Substitutions in a nanobody against an IS21-like transposase domain

A histidine flanked by a valine and a proline sits on a strand of the target site, offering a hydrogen-bonding ring between two nonpolar side chains. The target is an IS21-like transposase C-terminal domain-containing protein from Corynebacterium, possibly just one domain of it.

Target sequence: MFGVRPAVRLPRNYYVTVDTNQYSVDPTFIDRLVTVRSTLDEIAVTGPHGEPAAVHPRHWGQHKVITDPAHTQTARAMRRDLATASERFQPDTAVDIADLSIYDHIA

Starting nanobody (VHH): QVQLVESGGGSVQAGGSLRLSCAASGSTISNYLMGWYRQAPGKQRELVAAIYYDGVTNYADFVKGRFTISRDNAKNTVYLQMNSLKPEDTAVYYCKASSPSGYGFGYYYYYWGQGTQVTVSS

Predicted starting complex, target first:
Amino acid sequence: MFGVRPAVRLPRNYYVTVDTNQYSVDPTFIDRLVTVRSTLDEIAVTGPHGEPAAVHPRHWGQHKVITDPAHTQTARAMRRDLATASERFQPDTAVDIADLSIYDHIA
Amino acid sequence: QVQLVESGGGSVQAGGSLRLSCAASGSTISNYLMGWYRQAPGKQRELVAAIYYDGVTNYADFVKGRFTISRDNAKNTVYLQMNSLKPEDTAVYYCKASSPSGYGFGYYYYYWGQGTQVTVSS
Repeated sequence: MFGVRPAVRLPRNYYVTVDTNQYSVDPTFIDRLVTVRSTLDEIAVTGPHGEPAAVHPRHWGQHKVITDPAHTQTARAMRRDLATASERFQPDTAVDIADLSIYDHIA
Repeated sequence: QVQLVESGGGSVQAGGSLRLSCAASGSTISNYLMGWYRQAPGKQRELVAAIYYDGVTNYADFVKGRFTISRDNAKNTVYLQMNSLKPEDTAVYYCKASSPSGYGFGYYYYYWGQGTQVTVSS
């Protein structure tokens, strides 16, 4: 799959799925709209105002779970804060994220 | 804008080792997702190894512990240590830098190096 998908609400497990593979996203975006961009080489996720929410190398296997441990650490911190009542821009060789151009199809 | 220059490629016999370097200029890459990719003639470009900004690494299945990606933020450089090389590892190796965008409304963008040839003979 290639291209930009319609924005979707990030589920509580904070993963997005591309071609049977799951990719973690910054959990501070749970319940907010995120946009998934897929290229040959990368999966990029942005929040509702274009904030960077995740970037991962793209995997072409099946049923893999790709986790940035920083997301897991953030999720743990968020759960602790709830329990205690105390207490996430532009080109290259490059394509601007807002101008990702080579989309055959958007799911 | 970031420019990436790979070096350290060359010819080596099977079982040998090479260390690839990817020197970045134009901007600091310490907060970038850095990756090594390879492409053999007639094949699709494929991920070899990636390193997240927090130092966590990810490897393609075919690596099987033979390669190690690392970064030296003081030198603005990423490395790929390649051990136990096989003829199947023969390819052009590319470095890629992918930035998270700035605070607020940002842009996602990426840069490729020009590649360095690795040739492994039997």

All structures and effects on binding here are computed rather than measured. Numbering runs sequentially along each chain and follows no antibody scheme. Every substitution is in the binder, and each variant is compared with the parent sequence, the best design up to that point.

Q: Is p.Tyr52Ala with p.Val56Ala a gain, a loss or a wash?

A: A large predicted loss. In the binder's CDR2, Tyr52 hydrogen-bonds to target His56 and rests against target Asp68, while Val56 touches target Pro69. The variant has no reliable modelled pose. Alanines probably leave too little side chain to cover this patch, though the two effects cannot be separated.

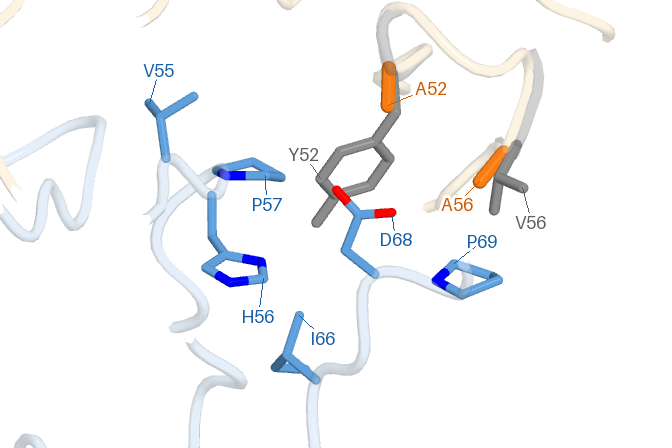
p.Tyr52Ala and p.Val56Ala overlaid on the parent pose near target His56 and Pro69, with old side chains gray, new ones orange and target residues blue. Each close-up shows one of several predicted models, with close polar atoms joined by dashes; some don't hold up in repeat predictions, and the text doesn't count them.

Q: Does the variant with p.Leu33Asn and p.Lys96Asp gain or lose affinity?

A: It is predicted to lose a great deal. Binder Leu33, in CDR1, lies against target Val55, His56 and Pro57, and binder Lys96, in CDR3, forms a salt bridge with target Glu42. The new contacts are uncertain, but a polar amide on a largely nonpolar patch and an acid facing another acid are both plausible costs.

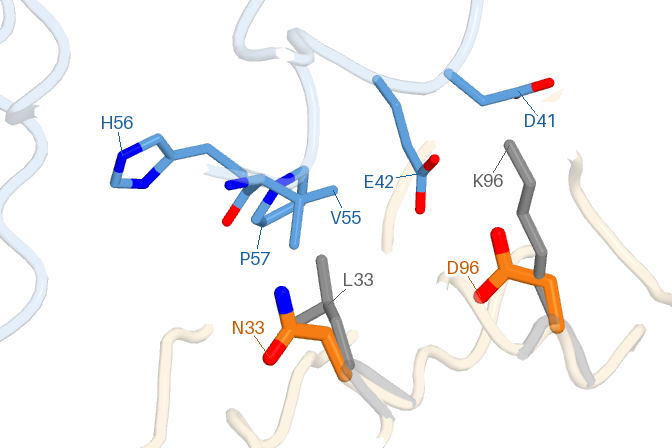
p.Leu33Asn and p.Lys96Asp overlaid on the parent pose near target Glu42, Val55 and Pro57.

Q: Can p.Phe105Trp and p.Tyr107Ile be made without losing binding?

A: No, predicted binding drops. Neither CDR3 residue touches the target consistently in the parent sequence, and the variant cannot be placed with confidence, so the contacts do not explain the loss.

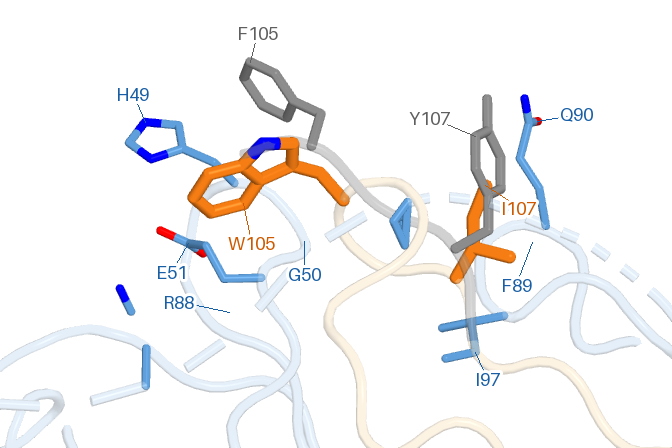
p.Phe105Trp and p.Tyr107Ile overlaid on the parent pose near target Gly50 and Phe89.

Q: Do p.Tyr52Leu and p.Tyr110Ser compromise binding?

A: Yes, severely, according to the prediction. Leucine cannot reproduce the hydrogen bond from binder Tyr52 to target His56, while Tyr110 in CDR3 has no lasting contact to lose. That makes position 52 the likelier cause, although there is no dependable pose to check.

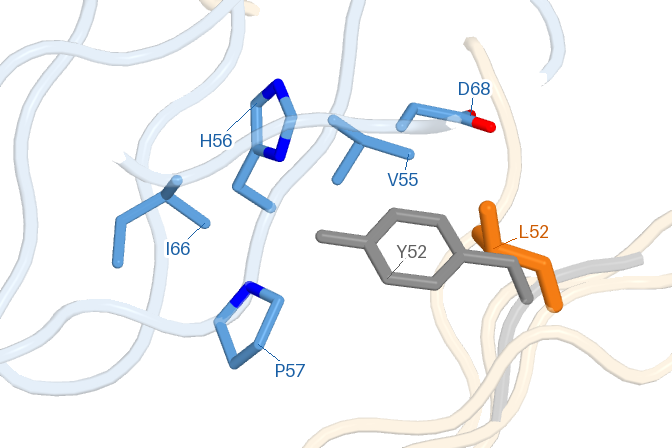
p.Tyr52Leu overlaid on the parent pose near target His56 and Asp68.

Q: Would you keep or drop the variant with p.Tyr107Asp and p.Tyr110Asp?

A: Drop it; modelled binding suffers. Neither CDR3 tyrosine has a regular partner on the target, and the variant's placement is uncertain. Extra negative charge may suit this acidic site poorly, but no contact demonstrates it.

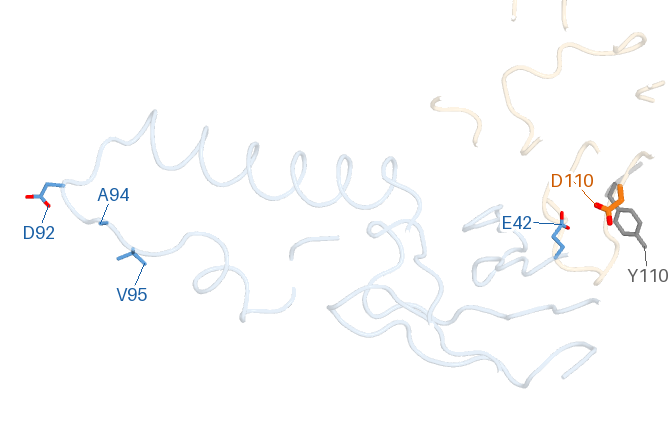
p.Tyr110Asp with target Glu42 and Asp92.

Q: Taken together, are p.Lys96Gln, p.Gly102His and p.Tyr107Asn a gain, a loss or a wash?

A: A large computed loss. In CDR3, Lys96 pairs with target Glu42, Gly102 grazes target Pro52, and Tyr107 has no stable contact. No clear pose emerges for the variant. Neutral glutamine cannot form the salt bridge, a reasonable explanation that this triple change does not isolate.

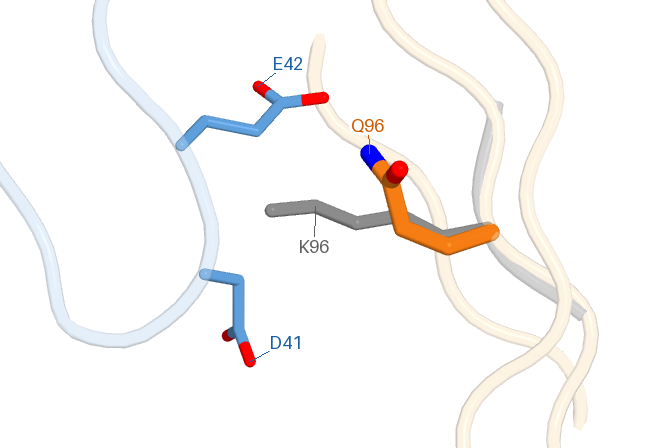
p.Lys96Gln overlaid on the parent pose near target Asp41 and Glu42.

Q: Does affinity rise or fall with p.Ser101Ile, p.Gly102Phe and p.Tyr110Asn?

A: It is expected to fall. Binder Ser101 touches target Pro52, binder Gly102 only brushes it, and binder Tyr110 makes no consistent contact. Two bulky side chains might crowd or reshape CDR3, but without a trustworthy pose that remains a guess.

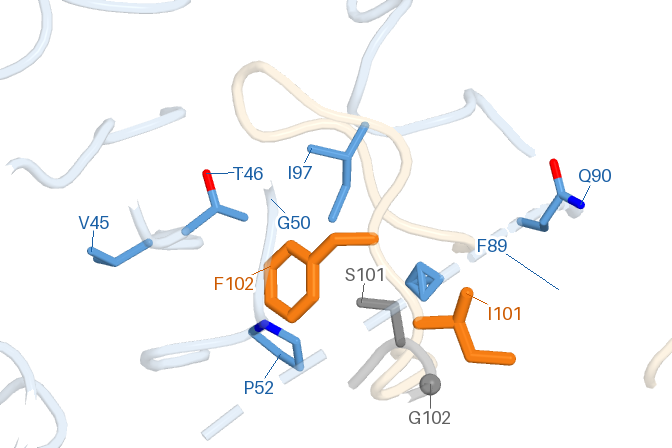
p.Ser101Ile and p.Gly102Phe overlaid on the parent pose near target Thr46 and Pro52.

Q: Is it safe for binding to combine p.Tyr52Arg, p.Phe105Ser and p.Tyr107Ala?

A: No, predicted binding drops sharply. Of these binder residues, only Tyr52 has persistent contacts, with target His56 and Asp68. Arginine could in principle pair with that aspartate, yet no convincing pose appears. Losing the ring at position 52 again seems costly, though two other rings go with it.

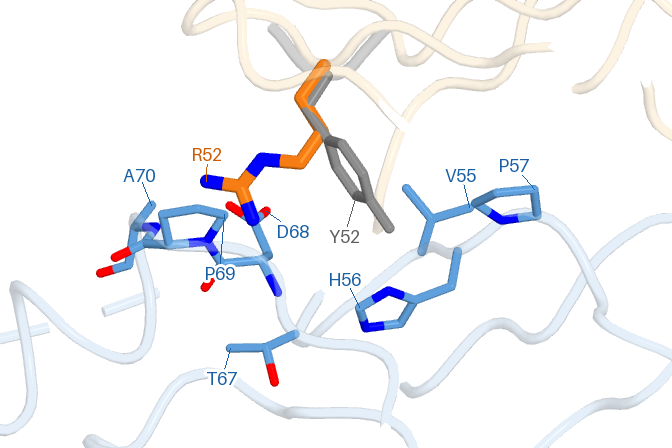
p.Tyr52Arg overlaid on the parent pose near target His56 and Asp68.

Q: Do p.Thr28Ser and p.Val56Gly compromise binding?

A: No, they bring a large predicted improvement. Binder position 28, in CDR1, has no regular contact before or after, and binder Gly56 only skims target Pro69, where valine was packed. The pose shifts: binder Asp54 now meets target Ala70 and hydrogen-bonds to its backbone, and binder Tyr110 hydrogen-bonds to target Glu42. Removing the valine side chain may let the nanobody settle differently, although neither substitution is tested alone. This variant replaces the starting design as the parent sequence.

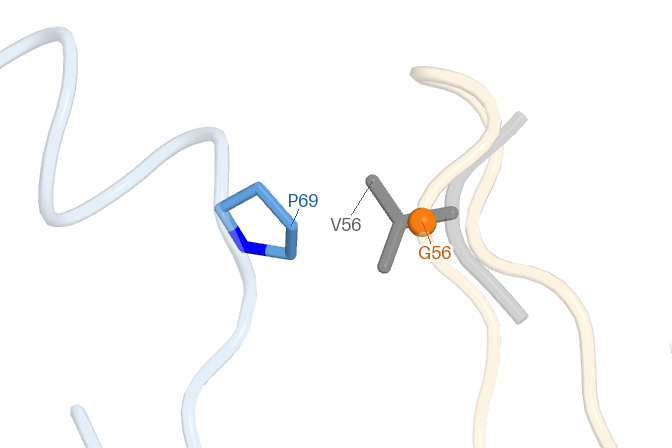
p.Val56Gly with target Pro69.

Q: Would you keep or drop p.Asp54Ser with p.Tyr110Leu?

A: Keep the pair; computed binding improves. In CDR2, Asp54 sits near the like charge of target Asp68. Serine gives up the contacts with target Ala70 and hydrogen-bonds to that aspartate, plausibly easing repulsion. Binder Tyr52 also gains contact with target Pro57. The improvement comes even though binder Leu110 lacks the hydrogen bond to target Glu42 and binder Lys96 loses a salt bridge to target Asp41. Both substitutions carry forward.

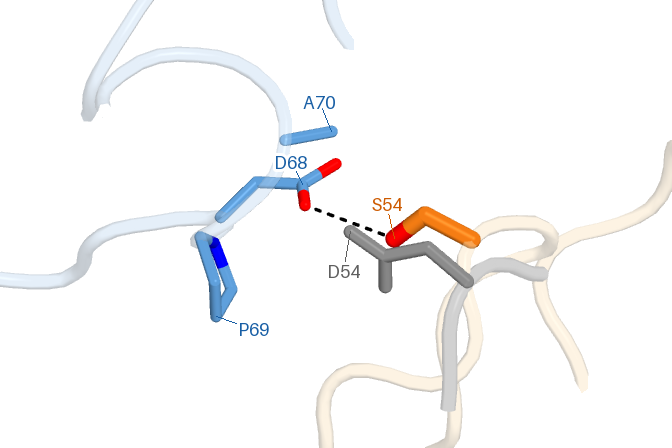
p.Asp54Ser with target Asp68, Pro69 and Ala70.

Q: Gain, loss or wash for p.Ser54Asp with p.Tyr109Arg?

A: A large predicted loss. Binder Asp54 regains target Ala70 but trades the hydrogen bond to target Asp68 for a like-charge approach. Position 109 in CDR3 has no settled contact as either residue. Repulsion may contribute, as may an indirect effect of arginine, and a new contact between binder Tyr103 and target Pro52 does not make up the difference.

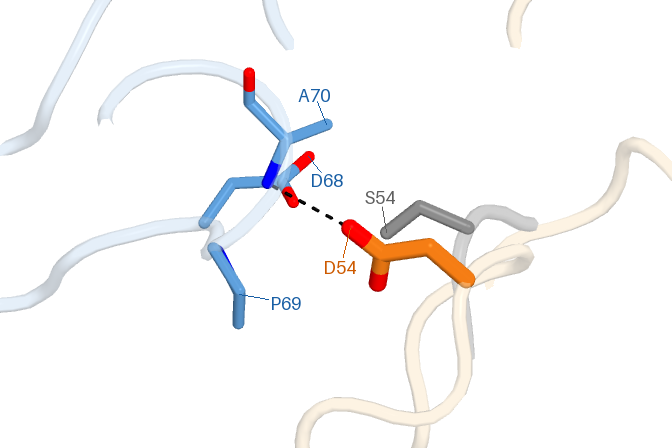
p.Ser54Asp with target Asp68, Pro69 and Ala70.

Q: Does the variant with p.Tyr52Asn and p.Pro100Leu gain or lose affinity?

A: It loses heavily in the prediction. Binder Tyr52 contacts target His56, Pro57 and Asp68, while Pro100 in CDR3 leans on target Pro52. The variant's pose is unresolved. Asparagine is probably too small to stand in for tyrosine, so little can be concluded about leucine at position 100.

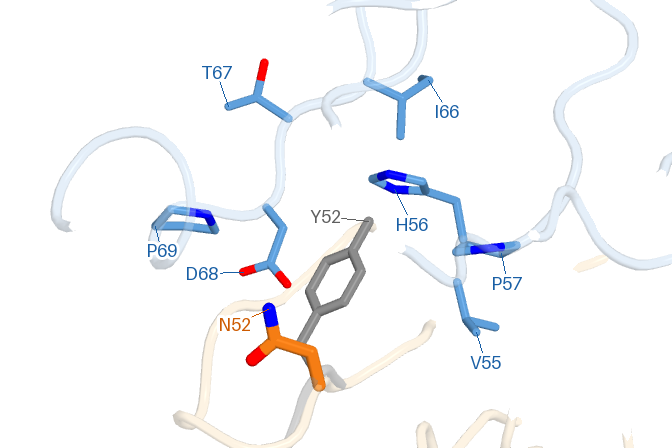
p.Tyr52Asn overlaid on the parent pose near target His56, Pro57 and Asp68.

Q: Can p.Ser101His and p.Gly104Gln be introduced without losing binding?

A: Yes, binding is expected to hold about steady. In CDR3, His101 picks up a contact with target Pro52, while Gln104 loses the glycine's faint touch on target Gly50. These effects may be small or may cancel. The parent sequence stays as it is.

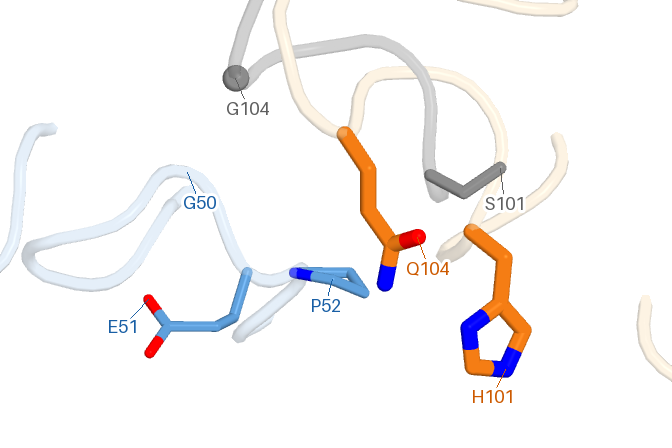
p.Ser101His and p.Gly104Gln with target Gly50, Glu51 and Pro52.

Q: Do p.Ser54Asp, p.Pro100Phe and p.Tyr109Arg together compromise binding?

A: No, modelled binding improves greatly. Where binder Pro100 reaches only target Pro52, Phe100 spreads across target Ala44, Thr46, Pro52 and Val55. The other two substitutions give a large loss on this same parent sequence, so the comparison isolates p.Pro100Phe as the source of the turnaround. Its broad ring probably buries this mostly nonpolar surface better than proline can.

Binder Tyr103 also gains target Gly50 and Glu51, and binder Lys96 hydrogen-bonds to the backbone of target Asp41, while binder Tyr52 slips off target Pro57. Binder Asp54 again contacts target Ala70 near the charge of Asp68, and binder Arg109 has no steady partner. All three substitutions enter the parent sequence.

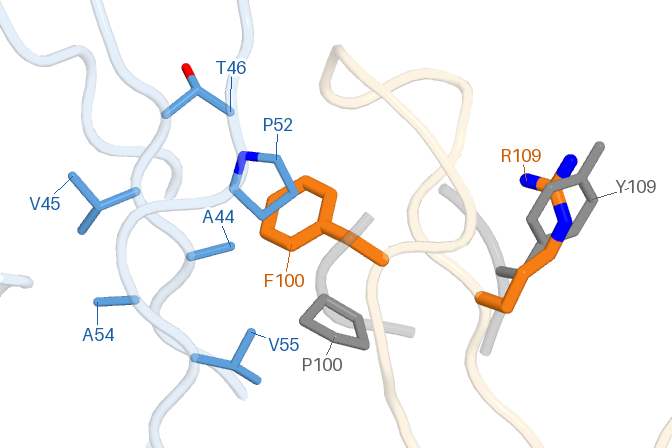
p.Pro100Phe and p.Tyr109Arg with target Ala44, Thr46, Pro52 and Val55.

Q: Would you keep or drop the variant with p.Phe100Pro and p.Gly104Tyr?

A: Drop it; predicted binding suffers badly. Of the phenylalanine's partners, proline retains only target Val55. Binder Tyr104 rests on target Gly50 in place of the glycine's backbone hydrogen bond, and binder Tyr103 loses target Gly50, Glu51 and Pro52. This fits the value of Phe100, though replacing the glycine may add to the damage.

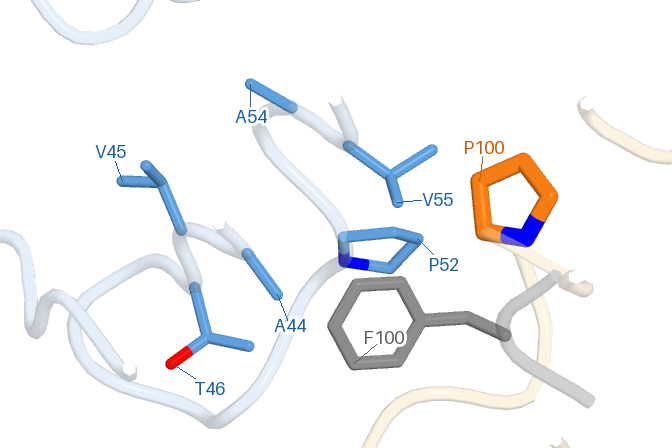
p.Phe100Pro with target Ala44, Thr46, Pro52 and Val55.

Q: Are p.Gly102Leu and p.Tyr108His a gain, a loss or a wash?

A: A large computed loss. In CDR3, Tyr108 lies against target Arg37, Glu42, Ala44 and Val55. Histidine keeps its hydrogen bond to target Glu42 but loses the packing. Binder Leu102 presses on target Pro52, which glycine hardly reaches, while binder Tyr103 loses its hold on that same target loop. Both the smaller ring and displacement of Tyr103 could be responsible.

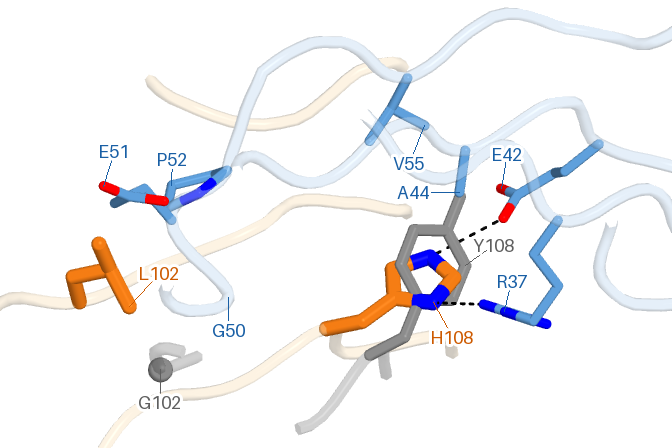
p.Gly102Leu and p.Tyr108His with target Arg37, Glu42, Pro52 and Val55.

The best design overall carries p.Thr28Ser, p.Val56Gly, p.Pro100Phe, p.Tyr109Arg and p.Tyr110Leu, with binder position 54 back at its original aspartate. Its interface is modelled with confidence, and it is predicted to bind far better than the starting nanobody.

Final sequence: QVQLVESGGGSVQAGGSLRLSCAASGSSISNYLMGWYRQAPGKQRELVAAIYYDGGTNYADFVKGRFTISRDNAKNTVYLQMNSLKPEDTAVYYCKASSFSGYGFGYYRLYWGQGTQVTVSS

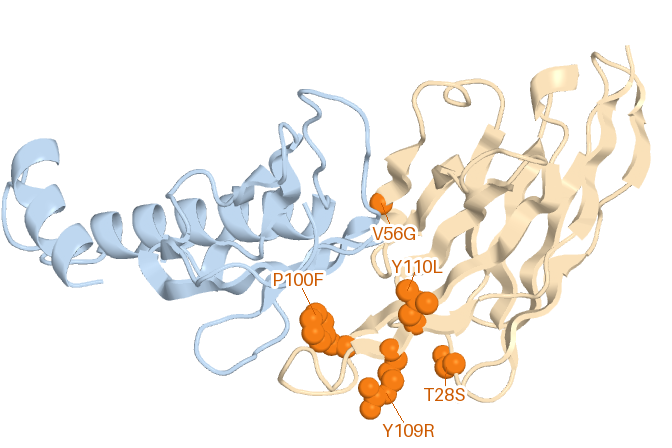
The whole final complex, with the target pale blue, the binder pale orange and side chains that differ from the start as orange spheres.

Against this target, the predictions favor aromatic side chains in CDR3 covering the strands and adjoining loop. The clearest case is binder Phe100 over target Ala44, Thr46, Pro52 and Val55. Around it, binder Tyr108 combines packing with a hydrogen bond to target Glu42, and binder Phe105, initially without a steady contact, ends up on a patch including target Thr35, Arg37 and Val45. Binder Tyr103 and the backbone of Gly104 hold the loop around target Gly50.

The predictions also favor keeping tyrosine at binder position 52 against target His56, a nonpolar Leu33 beside it, and a positive Lys96 facing target Glu42, although these are only ever changed alongside other residues. Glycine at binder position 56 accompanies a favorable shift in pose. The untested framework adds salt bridges from binder Arg45 to target Asp41 and from binder Asp61 to target Lys64.

The changes to avoid, on this evidence, are replacing binder Tyr52, removing the charge of Lys96, shrinking the rings at 100 or 108, and adding bulk at 102. Binder Asp54 and Arg109 have no demonstrated benefit despite appearing in the final design, and serine at 54 remains a plausible partner for target Asp68 that is untested alongside binder Phe100.